Editing a minibinder against CsaA

The site on CsaA, a protein secretion chaperonin from Gammaproteobacteria, poses a problem of mixed chemistry. Methionines, leucines and an isoleucine lie among lysines and exposed backbone, so a binder has to cover greasy surface without stranding the polar groups beside it. The starting design is a 74-residue minibinder that meets the site with two helices.

The target sequence is: MKDKTSFDSFSALDMRAGTIIKVEESKTSKPIWRMTIDLGPELGPRMSCGAYTNYNDLELQGIQVICIVNLDTMKMGHEKSEVLVLGVSDGSGRTIPLTTEKHVDNGEYVF

The starting binder is: MIYYLGNLEFDSDEGTLTYNTDDPELLEKIQDNIKWFMLVYGPLLDVDDPEDIKDFLQEKQIAVEDIIEEYENQ

Predicted starting complex, target first:
């Protein structure tokens, strides 16, 4: 377990629900999924790359995900991630993205 | 084993990627990028395959050069 932290550390993160609207292979030595995520009218579309080796592109399109939107852009080769998509390990080391249990509007705040 | 490319250093026994610089502001920017990068790409890396490690470092070096260029032009 990590050390105790403050509620202000949690509040500093801007987290939003979004929908994956486009999935392409990244232009990297090991291709992964380059996703375009609709984060609603305020934020618009944002890019993120995720490994998701147990998913094809059609399985990822249309699902809602939870994103941190206020980190500096992560760069990888010539690709970039503007938002961090939250995920958990599936017990075999593969990443499962977190989702909303029911449909919500894109850009809704996570708390 | 320790692998190097430019100022990047990867320890294949520990699975750690670090960047060496005397500029603490630049270091902070690159370290945050490295932490997120390792979260995404770290699980894909075969630490027993030197060619995989070499490709991995090249992908990150490209990104580091871009970060440095932006930092120097701010």
């Amino acid at each position: 377990m990590k050390d105790k932290t403050s509620f202000d550390s949690f509040s500093a993160l801007d987290m939003r629900a979004g929908t994956i609207i486009k999935v392409e292979e990244s232009k990297t030595s090991k291709p992964i999924w380059r996703m375009t995520i609709d984060l609603g009218p305020e934020l618009g579309p944002r890019m993120s790359c995720g490994a998701y080796t147990n998913y094809n592109d059609l399985e990822l399109q249309g699902i809602q995900v939870i994103c941190i939107v206020n980190l500096d852009t992560m760069k990888m080769g010539h690709e970039k991630s503007e938002v961090l998509v939250l995920g958990v390990s599936d017990g075999s080391g593969r990443t499962i993205p977190l989702t909303t249990e029911k449909h919500v509007d894109n850009g809704e705040y996570v708390f | 084993m320790i692998y190097y490319l430019g100022n990047l250093e990867f320890d294949s026994d520990e699975g750690t990627l670090t960047y060496n610089t005397d500029d603490p502001e630049l270091l902070e920017k690159i370290q945050d990028n490295i932490k997120w990068f390792m979260l995404v790409y770290g699980p894909l890396l075969d630490v027993d395959d030197p060619e995989d490690i070499k490709d991995f470092l090249q992908e990150k070096q490209i990104a580091v050069e871009d970060i440095i260029e932006e930092y120097e032009n701010q």

All structures and binding changes here are computed, and none is measured. Each mutant is made from the best design so far, the incumbent, and compared with it.

A63G removes a methyl group from the binder's second helix, where it rests against target K75 and M76. If this edit is introduced, binding is predicted to improve. G63 only grazes target K75, M76 and G77, while binder N33 gains a hydrogen bond to the backbone of K75. Glycine usually costs a helix some stability, but here it may let the two proteins sit closer. This mutant becomes the incumbent.

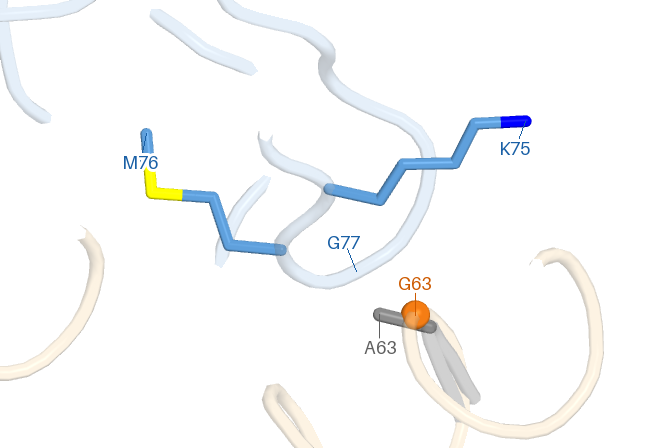
A63G beside target K75, M76 and G77, with the old side chain gray, the new one orange and target residues blue. Only one of the repeated predictions is pictured each time, with dashes for its possible hydrogen bonds; the discussion ignores those that don't recur across predictions.

W36R, L44Q, I62E and G63I come together. Binder W36 lies against target L71, M74, S81, V83 and L84, and L44 touches A51 and bonds through its backbone to K30. Binder I62 meets target G77 and H78, with G63 close by. With these edits, predicted affinity falls sharply. No reliable bound arrangement emerges. Three hydrophobic side chains turn polar and the glycine turns bulky, so any of the four could be responsible.

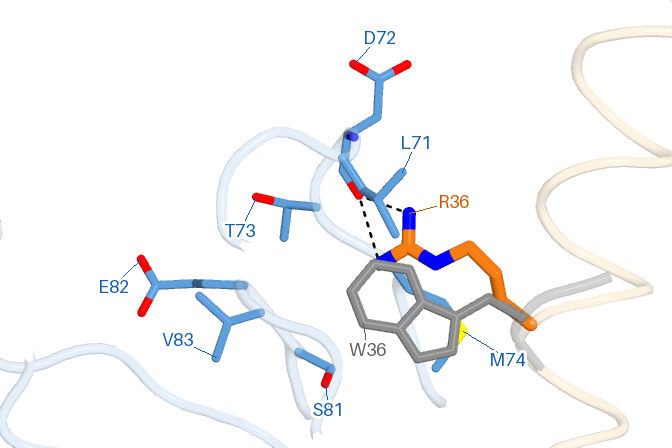
W36R with target L71, M74, S81, V83 and their neighbors.

Next are P43K, L44T, E59S and D66L. Binder P43 brushes target G93, L44 sits at K30 and A51, E59 contacts T28, S29 and G77, and D66 leans on K75. This set is predicted to underperform the incumbent by a wide margin. The complex is too uncertain to read contacts from. Removing two acids near a lysine-bearing surface is one plausible cost among several.

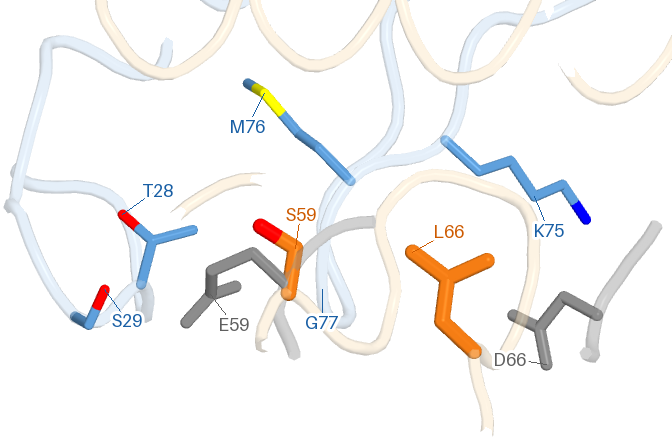
E59S and D66L, overlaid on the incumbent's pose, with target T28, S29, K75, M76 and G77.

I62T replaces a binder isoleucine that touches target G77 and H78. If it is introduced, binding is expected to stay about the same. T62 keeps the contact with G77, and elsewhere binder K29 forms a salt bridge with target D72. Threonine is branched like isoleucine and seems to be an adequate substitute. The incumbent stays.

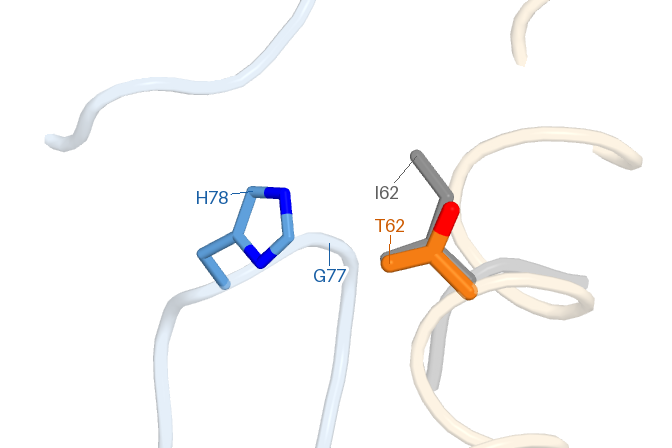
I62T next to target G77 and H78.

D55E, E59L, I62T and D66E all fall on the second helix. Binder D55 scarcely reaches target S29, while E59 touches T28, hydrogen-bonds to S29 and makes a backbone bond with G77. Binder I62 and D66 rest on target G77/H78 and K75, respectively. With these edits, predicted affinity rises.

Binder E55 now hydrogen-bonds to target S29, and L59 covers T28, M76 and G77 while keeping the backbone bond. Binder T62 touches target G77 and H78, and E66 forms a salt bridge with K75 and a hydrogen bond with H78. On the first helix, L44 gains contact with target K30, P31 and I32, though Y41 leaves M76. The longer acids may reach their partners more easily while leucine covers nonpolar surface, but this mutant cannot apportion the credit. All four edits carry forward.

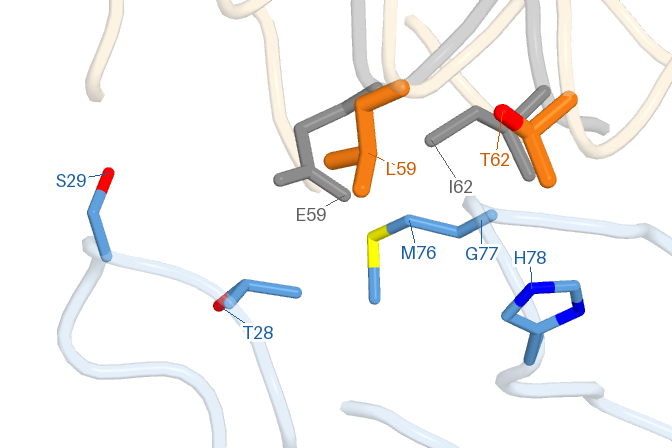
E59L and I62T among target T28, S29, M76, G77 and H78.

N33D, V40P, D52E and L59F touch both helices. Binder N33 bonds to the backbone of target T73 and K75, V40 touches I32, D52 pairs with K30, and L59 covers T28, M76 and G77. Against the incumbent, this set is predicted to fare far worse. It yields no trustworthy placement. Proline within a helix is a natural suspect, as is the loss of asparagine's hydrogen-bond donor, but neither is tested alone.

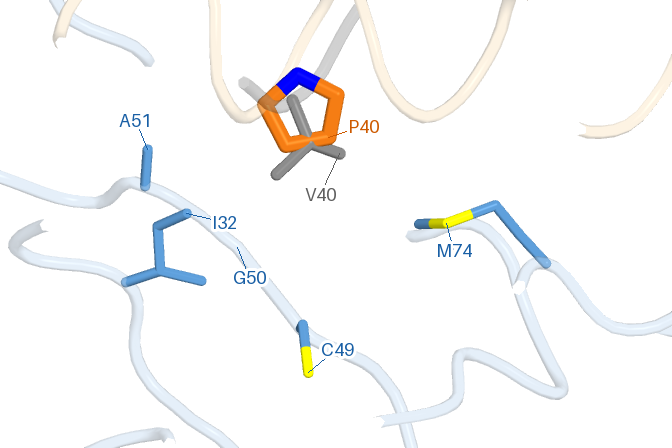
V40P, overlaid on the incumbent's pose, near target I32, C49, G50, A51 and M74.

V40L, L44E, I67L and E70Q follow. Binder V40 and L44 share target I32, with L44 also on K30, P31 and A51. Binder I67 touches target K75, and E70 forms a salt bridge with it. If these edits are introduced, modelled binding weakens greatly. L40 and E44 end up by target T95 and R94, and binder Y41 moves from K30 and I32 to C49 and G50. L67 stays on K75, but Q70 hardly meets it. The first helix appears to have slipped off its hydrophobic footing.

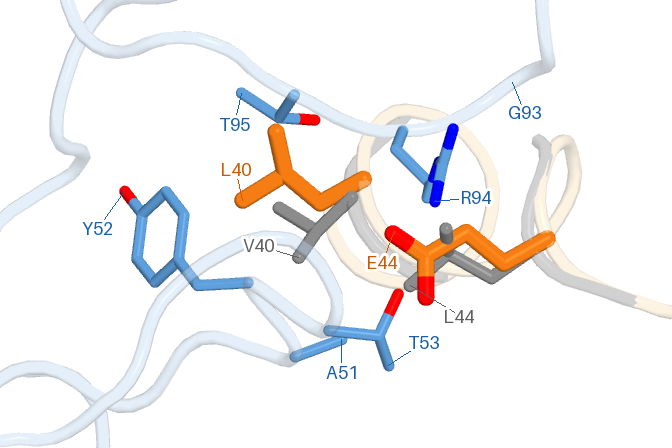
L44E and V40L near target A51, Y52, T53, G93, R94 and T95, with the old binder overlaid on the new pose.

W36R, by itself, replaces the binder tryptophan spread over target L71, M74, S81, V83 and L84. With this edit, computed affinity drops steeply. The binder docks differently, leaving R36 near the like charge of target K2. A flexible cation is probably a poor substitute for a broad ring on this mostly nonpolar patch. The edit could by itself account for the earlier loss in the set that contained it.

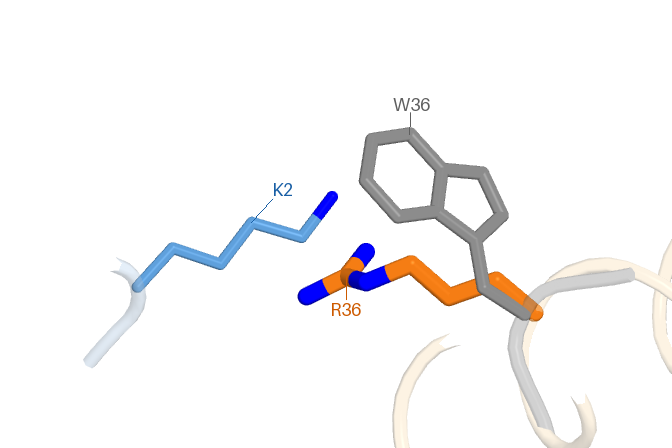
W36R and target K2, with the old binder overlaid on the new pose.

K29H, W36Q, V40W and L44I rework the first helix. Binder K29 pairs with target D72, W36 covers the patch around L71, V40 touches I32, and L44 spans K30 to I32 and A51. The set is predicted to rank far below the incumbent. H29 barely reaches D72, and I44 loses P31. Q36 keeps L71 and M74 and bonds to the backbone of D72, but gives up S81, V83 and L84. W40 spreads across target I32, C49, G50, A51, M74 and M76, yet that broad contact apparently cannot offset the other changes, or itself crowds the site.

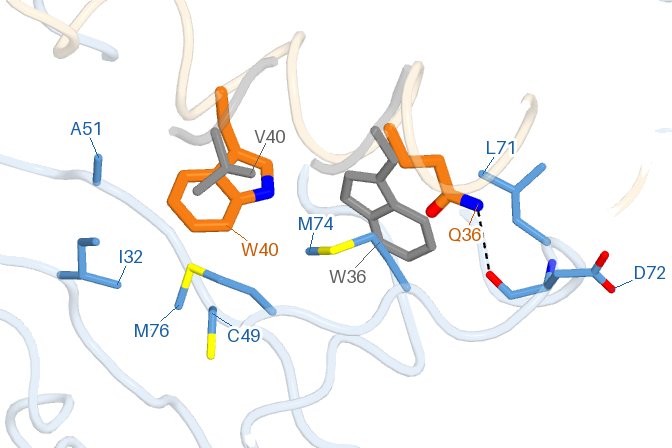
W36Q and V40W with target I32, C49, A51, L71, D72, M74 and M76.

D46N alters a binder loop residue that has no lasting contact with the target. If it is introduced, predicted binding stays about the same. N46 finds no partner either, so this charge seems to matter little to the interface. The edit is not kept.

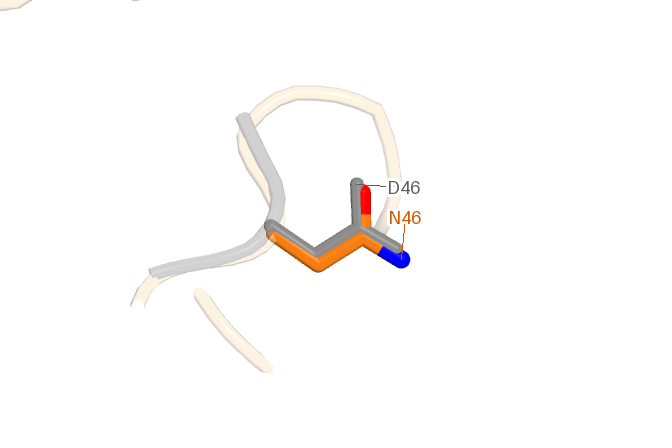
D46N, with no target residue close enough to draw.

D52Y replaces the binder aspartate that forms a salt bridge with target K30. With this edit, expected affinity falls a long way. Y52 lies against K30 but cannot pair with its charge. Binder Y41 shifts from K30 to M76, and L44 loses P31 and I32. The salt bridge may hold the target's loop in place for the neighboring hydrophobic contacts.

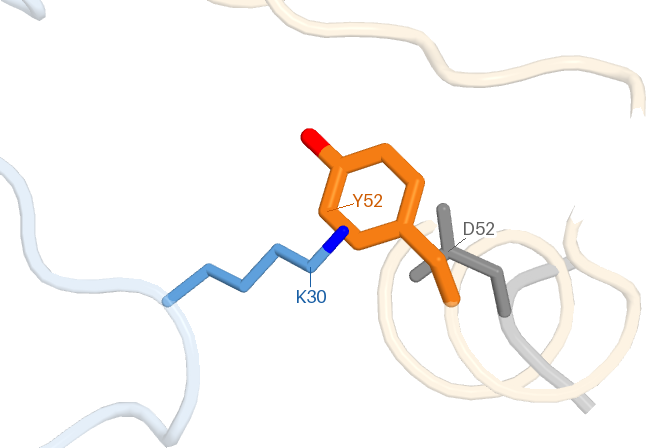
D52Y beside target K30.

N33S, F37Y, Y41H and E70Q come next. Binder N33 bonds to the target backbone at T73 and K75, F37 covers M74 and M76, Y41 touches K30 and I32, and E70 pairs with K75. This set is predicted to trail the incumbent badly. The binder takes another position, in which S33, Y37 and Q70 have no stable contacts and H41 lies on the two methionines. Several anchors change at once, so the cause remains open.

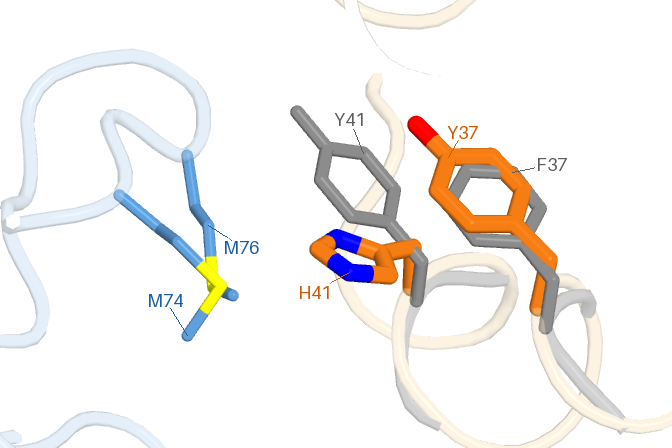
Y41H and F37Y with target M74 and M76, the old binder overlaid on the new pose.

L59E restores the starting glutamate where the binder's leucine covers target T28, M76 and G77. If it is introduced, binding is predicted to weaken. E59 keeps T28 and the backbone bond to G77, and bonds to the backbone of S29, but no longer packs against M76 or G77. Binder E55 loses its bond to S29, while Y41 gains one. This reversal suggests that leucine suits the spot better and contributed to the earlier four-edit gain. The incumbent keeps L59.

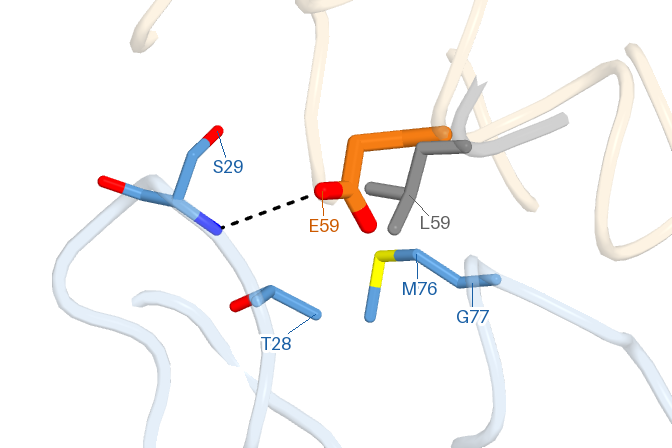
L59E among target T28, S29, M76 and G77.

E66L replaces the binder glutamate that pairs with target K75 and hydrogen-bonds to H78. With this edit, modelled affinity falls sharply. The binding arrangement changes, and L66 has no consistent partner. Leucine can make neither polar interaction, which suggests that an acid here helps to position the second helix.

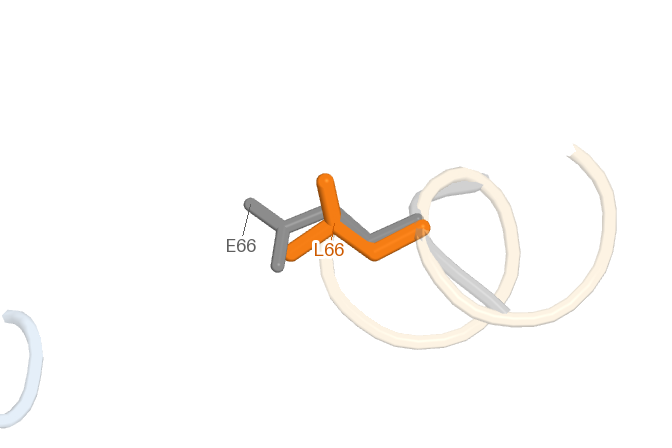
E66L, with the old binder overlaid on the new pose and no target residue close enough to draw.

T62K puts a long cation where the binder's threonine touches target G77 and H78. The mutant is predicted to underperform the incumbent heavily. K62 forms a salt bridge with target D72, but in a different docking arrangement. Isoleucine and threonine are both accommodated here, whereas lysine and the earlier set containing glutamate are not, so the position probably prefers a compact, uncharged side chain.

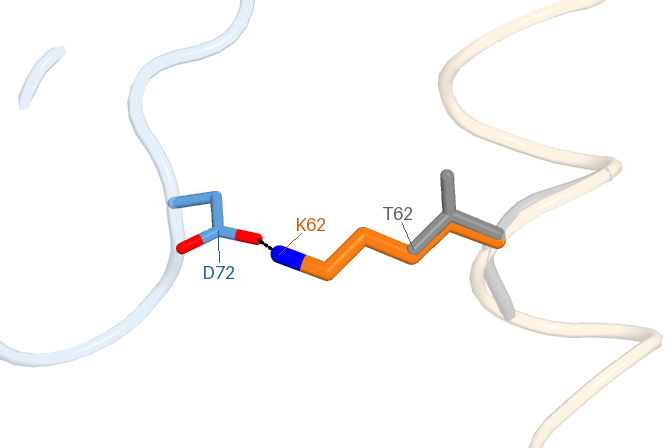
T62K and target D72, with the old binder overlaid on the new pose.

K60Q changes a binder lysine that hydrogen-bonds to the backbone of target K75. If it is introduced, binding is predicted to improve. Q60 makes no persistent contact, binder N33 loses its bond to target T73, and L59 leaves M76. The contacts do not explain the gain, though removing a positive charge near K75 may ease repulsion. This mutant becomes the incumbent.

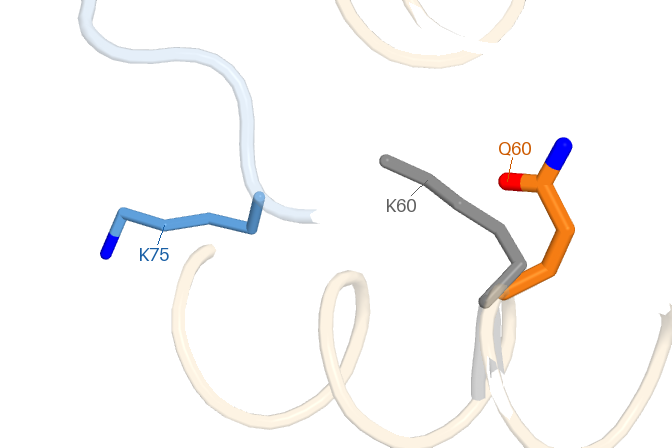
K60Q near target K75.

L44S, E55W, E66H and I67V are made together. Binder L44 lies on target K30, P31, I32 and A51, E55 bonds to S29, E66 pairs with K75, and I67 touches that same lysine. With these edits, predicted affinity falls greatly. S44 keeps only its backbone bond to K30, and binder V40 loses I32. W55 still bonds to S29 and also touches K30. H66 bonds to H78 and, like V67, touches K75, but its salt bridge is gone. The lost packing and charge pairing are both plausible causes.

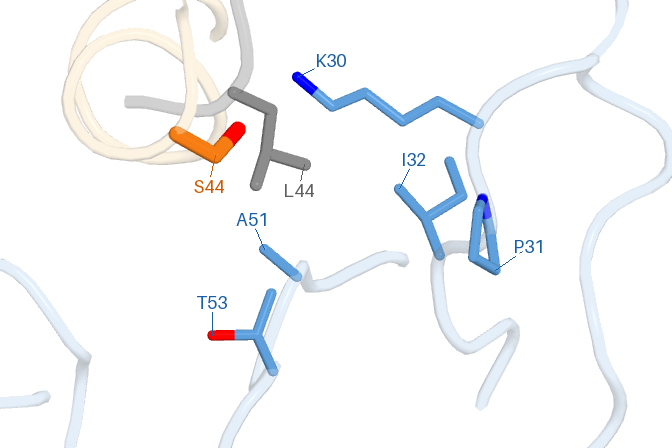
L44S with target K30, P31, I32, A51 and T53.

V40T swaps a methyl for a hydroxyl on the binder valine that touches target I32 and G50. The mutant is predicted to roughly match the incumbent. T40 keeps I32 and loses G50, and its similar size and branching probably preserve the fit. The incumbent stays.

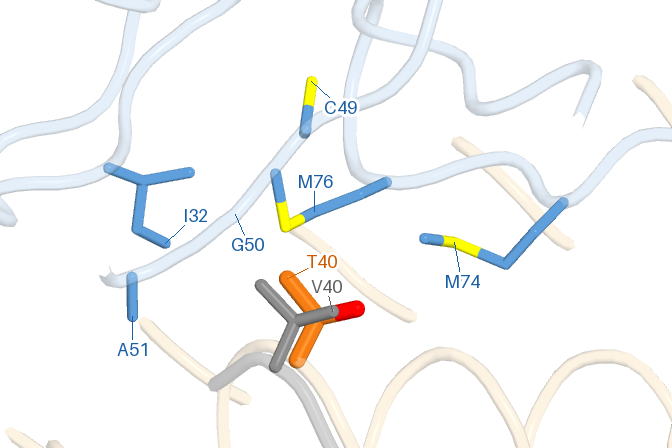
V40T among target I32, C49, G50, A51, M74 and M76.

The best design overall is the K60Q mutant, which carries D55E, E59L, K60Q, I62T, A63G and D66E. Its modelled interface is confident, and it is predicted to bind far better than the starting design.

Its sequence is: MIYYLGNLEFDSDEGTLTYNTDDPELLEKIQDNIKWFMLVYGPLLDVDDPEDIKEFLQLQQTGVEEIIEEYENQ

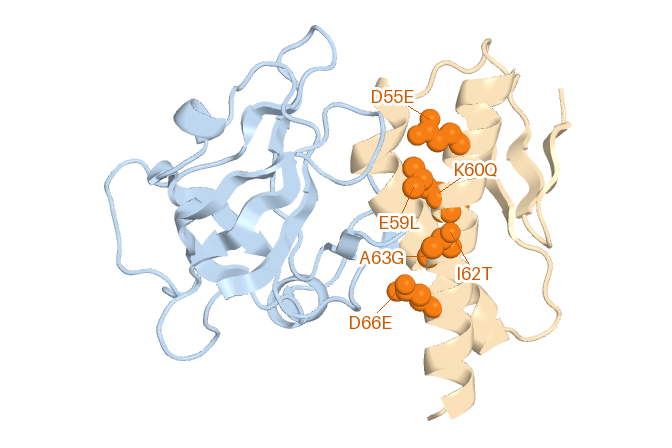
The final complex, with the target pale blue, the binder pale orange and the side chains that differ from the start as orange spheres.

Against this target, the predictions favor a hydrophobic first helix, with tryptophan at binder position 36 over target L71, M74, V83 and L84. Binder F37 on the two methionines, and Y41 and L44 around target I32, complete that face, although these three are only ever edited in combination. A small branched residue, valine or threonine, serves at 40.

On the second helix, the predictions favor acids facing the target's lysines: aspartate at binder position 52 for K30, and glutamate at 66 for K75, with E70 as a less directly tested second partner. They also favor leucine at 59, glutamine over lysine at 60, a compact neutral residue at 62 and glycine at 63, close to the target's K75 to G77 stretch. They weigh against a positive charge at 36 or 62, and against trading the salt bridges at 52 and 66 for hydrophobic bulk.